Variants of a nanobody against a bacterial antibiotic biosynthesis monooxygenase

The target was a bacterial antibiotic biosynthesis monooxygenase, with this sequence: MSHAGFARLPEPPYFAVVFSSQRTPGDRGYDEMSSRMAELAMTQPGYLGAESARDQQGFGITVSYWDSLDAIKQWKRHSEHRIAQEFGIAEWYQHYELRIAEVKYAYGKRQG

The starting nanobody, numbered straight along its chain, was this: EVQLVESGGGLVQPGGSLRLSCAASGFTFSDHSLSWVRQAPGKGLEWVATIDDDDDFTDYVDSVKGRFTISRDNAKKSLYLQMNSLRAEDTAVYYCAKTLLFFKVRSFAYRGQGTLVTVSS

All structures and effects described here came from computation, and none from experiment.

The first variant changed R to E at position 106, in the nanobody's CDR3, where the arginine had formed a salt bridge with target E91. If tested, it should come out behind the starting design. It could not be placed on the target with confidence, perhaps because the mutation turned an attraction into a repulsion between two acids. The starting design remained the current lead.

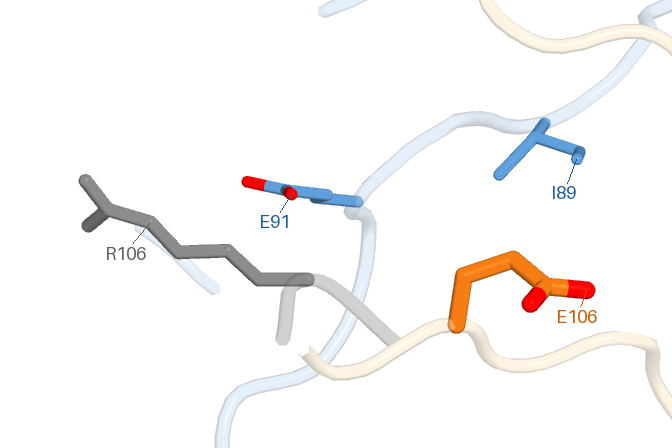
R to E at position 106, laid onto the earlier pose near target I89 and E91, with the old side chain gray, the new one orange and target residues blue. These views use one predicted model apiece and draw its polar contacts as dashes; some don't hold up in repeat predictions, and the text doesn't count them.

Next came K to N at position 104, also in CDR3, where the lysine had rested against target I89 and A90. The predicted outcome was essentially no change in affinity. The asparagine only grazed target I83 and W92, and binder F103 lost its contact with target Y93. The lysine apparently contributed little in this pose, and the mutation was not kept.

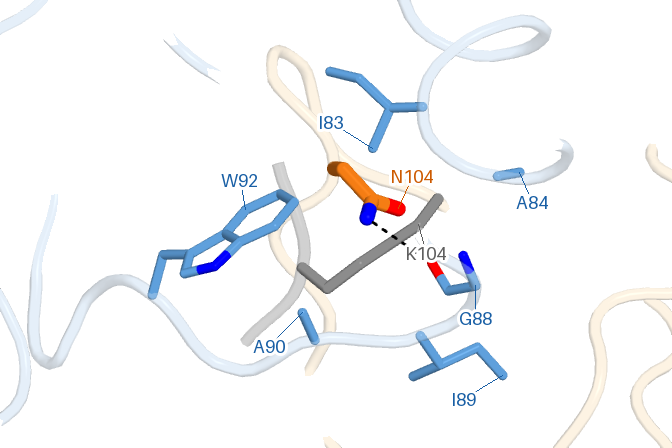
K to N at position 104, with target I83, I89, A90 and W92.

The third variant paired two CDR2 mutations, D to Y at position 52 and F to Y at position 57. The aspartate had made salt bridges with target K76 and R77, and the phenylalanine had lain against R77. The thing to know about this pair is that it strengthened the modelled interaction, giving a new current lead. Binder Y52 hydrogen-bonded to target E80, while Y57 stayed against target R77. The pose shifted too: binder F102 gained a backbone hydrogen bond to target E80, and binder F103 traded target Y93 for V17 and W75. That reseating may have helped, though neither mutation could be credited alone.

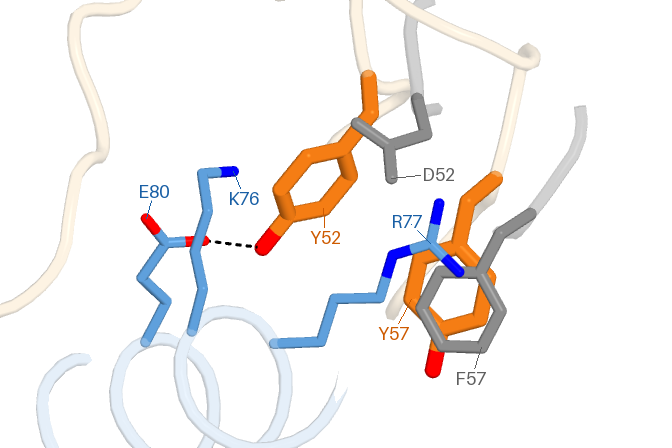
D to Y at position 52 and F to Y at position 57, with target K76, R77 and E80.

Staying in CDR2, the next mutation was D to K at position 54, whose aspartate had formed a salt bridge with target R77. This variant's engagement with the target was predicted to fade, and it was dropped. The lysine found no stable partner, and binder L101 came away from target E80. A positive charge probably sat poorly beside the target's K73 and R77.

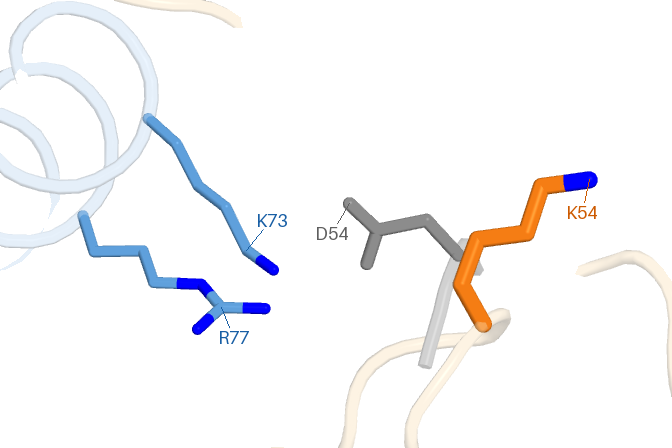
D to K at position 54, with target K73 and R77.

Three mutations then came together: Y to N at position 52 and D to Q at position 59 in CDR2, and F to V at position 108 in CDR3. The tyrosine had hydrogen-bonded to target E80, the aspartate to target H81, and the phenylalanine had touched target I89. In a test, this variant should fall far behind the current lead, which stayed in place. No reliable pose emerged. Removing two rings and altering a hydrogen-bonding group may have cost too many supports at once.

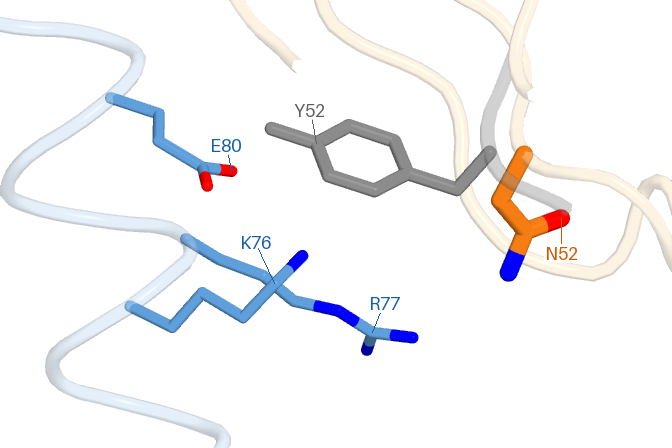
Y to N at position 52, laid onto the earlier pose, with target K76, R77 and E80.

The sixth variant changed S to E at position 33, in CDR1, where the serine had no lasting contact with the target. The prediction was for about the same affinity, so the current lead stood. The glutamate made a salt bridge with target K76 but also sat near the like charge of target E80. As the pose shifted, binder F102 gained target I83 and lost E80 and L98, while binder F103 lost target V17. Gains and losses plausibly cancelled.

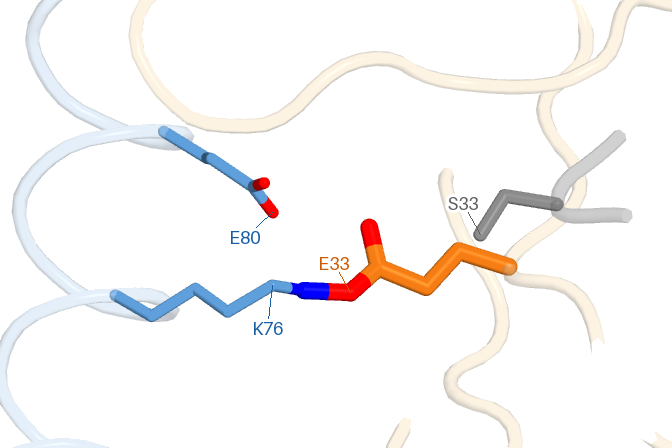
S to E at position 33, with target K76 and E80.

S to E at position 33 was then combined with Y to F at position 57 and, in CDR3, F to W at position 102. The serine had lacked a partner, the tyrosine had lain on target R77, and the phenylalanine had touched target K76 and L98, with a backbone hydrogen bond to E80. The point here is that the computed interaction was left much as it was, and the variant was not adopted. Binder E33 again met both target charges, and F57 kept the contact with target R77. The larger tryptophan reached target I72 and I100 as well as K76 and L98, but the missing backbone bond may have offset that reach.

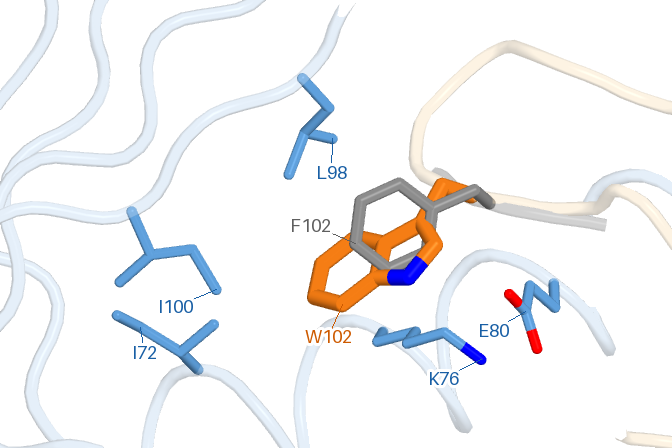
F to W at position 102, with target I72, K76, E80, L98 and I100.

Another combination took Y to F at position 57, L to G at position 101 and F to W at position 102. The CDR3 leucine had leaned on target E80, the tyrosine on R77, and the phenylalanine on K76 and L98. Engagement was predicted to intensify, and this became the current lead. Binder F57 stayed on target R77, the glycine only brushed the target, and the tryptophan settled among target V17, I72, K76, L98 and I100. Glycine may have given the loop freedom to seat the bigger ring, although it was never tried alone.

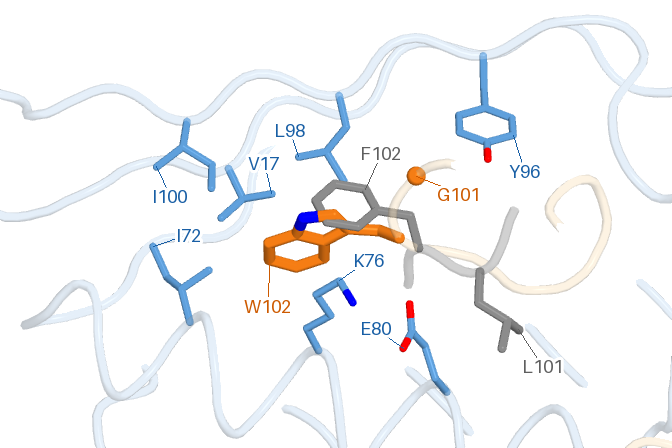
F to W at position 102 and L to G at position 101, with target V17, I72, K76, E80, L98 and I100.

The ninth variant carried F to D at position 57 and, in CDR3, F to M at position 103 and V to W at position 105. The two phenylalanines had touched target R77 and L98 respectively, while the valine had no regular contact. If made and tested, it should trail the current lead by a wide margin, and it was set aside. Its pose was uncertain, so the cause was too. Lost aromatic packing and crowding by the new tryptophan were both possible.

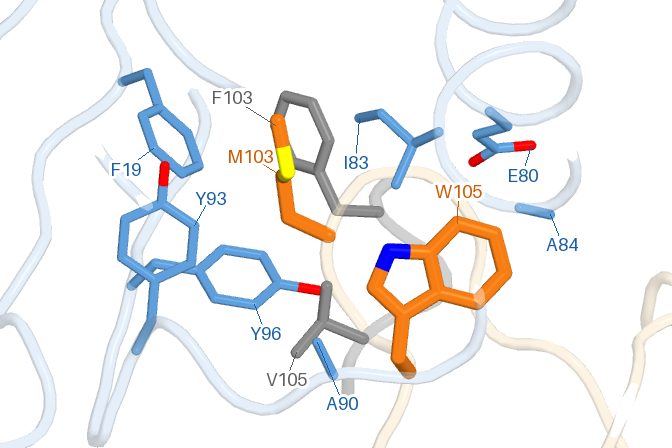
F to M at position 103 and V to W at position 105, with target F19, E80, I83, Y93 and Y96.

Then came Y to R at position 52, F to N at position 57 and F to V at position 108. The first two rings had rested on target R77, the tyrosine also bonding to E80, and the third had covered target I89. The predicted outcome was a large loss of affinity, leaving the current lead unchanged. There was no trustworthy pose to inspect, but removing three rings and putting an arginine near target K76 and R77 could each have hurt.

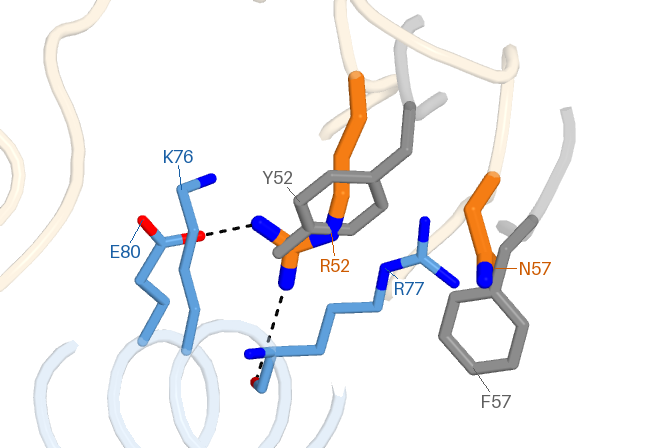
Y to R at position 52 and F to N at position 57, with target K76, R77 and E80.

The next variant applied S to E at position 33 to the current lead, which by now carried G101 and W102. The serine still had no steady partner. What matters about this mutation is that here it strengthened the predicted interaction, and it was carried forward. The glutamate again bridged to target K76 close to E80, and binder K104 gained a contact with target I83. Since the same bridge had twice come without a net gain, its value seemed to depend on the surrounding design, perhaps on how CDR3 was seated.

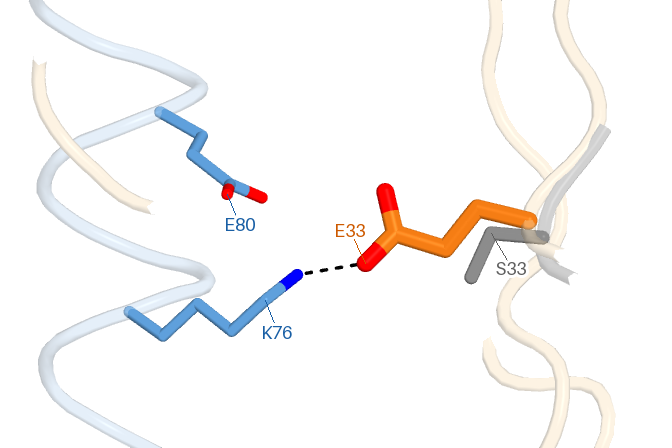
S to E at position 33, beside target K76 and E80.

The twelfth variant changed Y to F at position 52, where the tyrosine had lain on target R77 and hydrogen-bonded to E80. Its hold on the target was expected to weaken, so the tyrosine stayed. Phenylalanine still touched both residues but had no hydroxyl to make the bond. Binder F103 also moved from target K76, E80 and L98 to F19. The hydroxyl thus appeared to matter beyond the ring itself, possibly by steadying the pose.

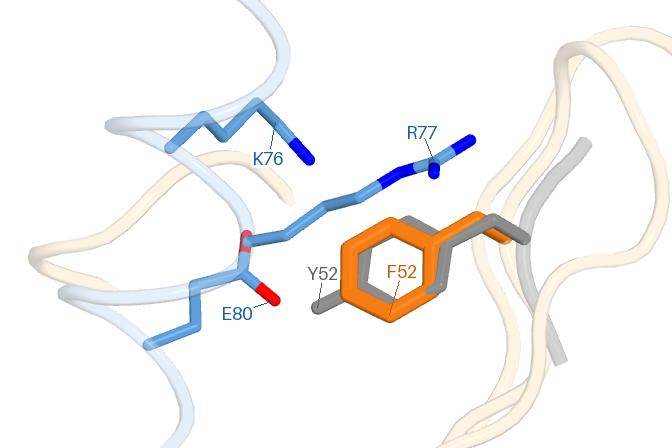
Y to F at position 52, with target K76, R77 and E80.

Back in CDR3, G to L at position 101 was paired with K to R at position 104. The glycine had skimmed target E80 and Y96, and the lysine by now lay against target M33, I83 and Y93. Put to a test, this pair should land far behind the current lead, and it was not kept. The leucine added no real contact, while the arginine exchanged the lysine's packing for a hydrogen bond to target Y96. Binder V105 gained target I89, but binder F103 lost target K76, E80 and L98. Either bulkier residue might have displaced the loop.

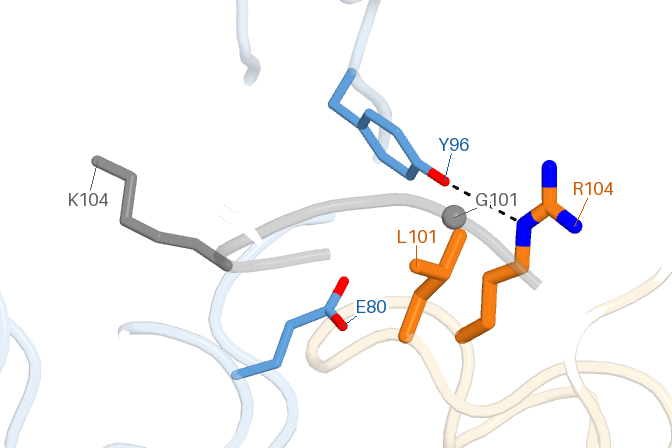
K to R at position 104 and G to L at position 101, with the old binder laid onto the new pose near target E80 and Y96.

The following variant joined Y to F at position 52, D to P at position 54 and V to I at position 105. The tyrosine had engaged target R77 and E80, the aspartate had bridged to target K73 and R77, and the valine had nestled against target F19, Y93 and Y96. The prediction was a steep drop in affinity, and the current lead held. No dependable pose was found. The loss of both a hydroxyl and a negative charge offered a likely reason, and proline may also have distorted CDR2.

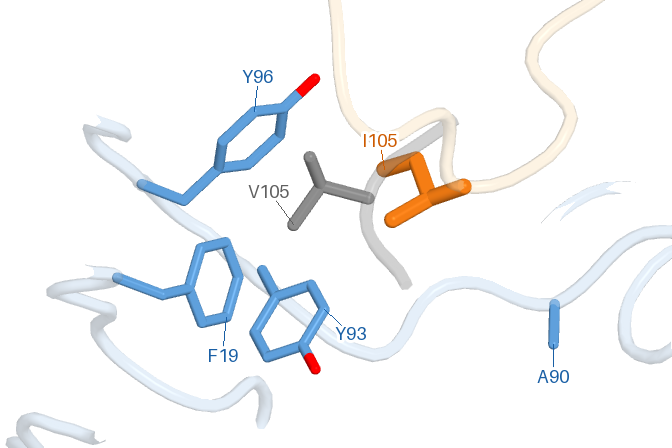
V to I at position 105, with target F19, A90, Y93 and Y96.

Next was L to T at position 100, a CDR3 site where the leucine no longer had a consistent target contact. The thing to note is that it tightened the modelled interaction, making this the current lead. The threonine had no consistent contact either, so direct contacts did not explain the gain. Elsewhere, binder R106 gained a hydrogen bond to the backbone of target E80, while binder W102 and K104 lost target L98 and I83 respectively. An indirect effect on loop shape was plausible.

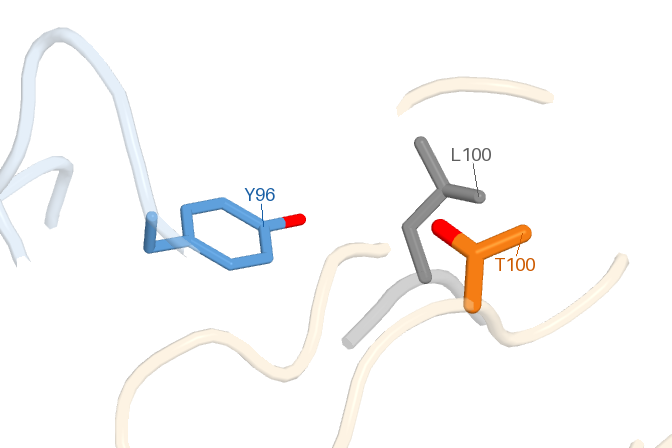
L to T at position 100, with target Y96.

Another variant combined F to E at position 57, R to H at position 106 and F to Y at position 108. The phenylalanines had touched target R77 and I89, and the arginine had held target E80 through a salt bridge and a bond to its backbone. Engagement was predicted to fade, and the variant was dropped. The glutamate hardly reached target R77, the histidine merely rested on E80, and the tyrosine stayed on I89. Binder Y52 and D62 also lost their hydrogen bonds to target E80 and H81. The thinner polar network probably contributed, though no single mutation could be blamed.

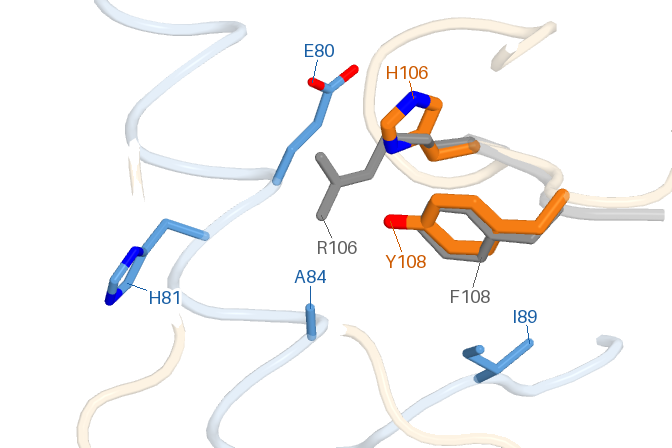
R to H at position 106 and F to Y at position 108, with target E80, H81, A84 and I89.

The best design overall was therefore the one that introduced T100. It also differed from the start by E33, Y52, G101 and W102, and it was predicted to bind far better, with a confidently modelled interface. Its sequence was this: EVQLVESGGGLVQPGGSLRLSCAASGFTFSDHELSWVRQAPGKGLEWVATIYDDDDFTDYVDSVKGRFTISRDNAKKSLYLQMNSLRAEDTAVYYCAKTTGWFKVRSFAYRGQGTLVTVSS

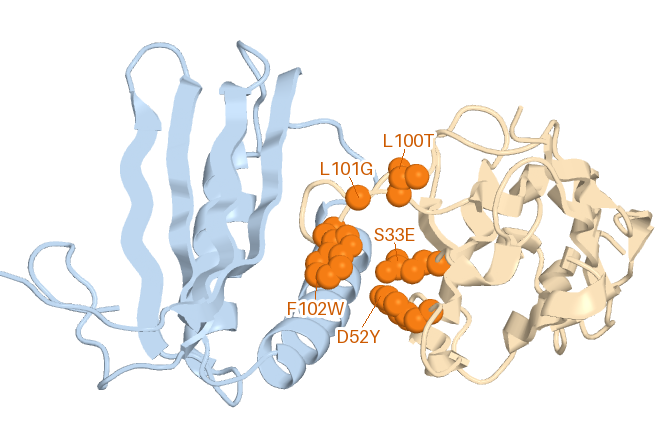
The whole final complex, with the target pale blue, the binder pale orange and the side chains that differ from the start as orange spheres.

So what did this target want? The predictions favored acidic binder residues facing the target's helical K73, K76 and R77: aspartates at 54 and 55 and, given a suitable CDR3, glutamate at 33. They favored an aromatic ring at 57 against target R77, and tyrosine at 52 and arginine at 106 to bond with target E80. In CDR3 they favored W102, F103, K104 and V105 spread over a largely hydrophobic target surface that included F19, W75, Y93, Y96, L98 and I100, with the small binder residues T100 and G101 leading into them. Binder L45, W47 and F108 covered target I89, while binder D59 and D62 bonded to target H81. The predictions went against reversing the charge at binder position 54 or 106, removing the hydroxyl at 52, enlarging 101 and 104 together, and giving up several interface rings at once.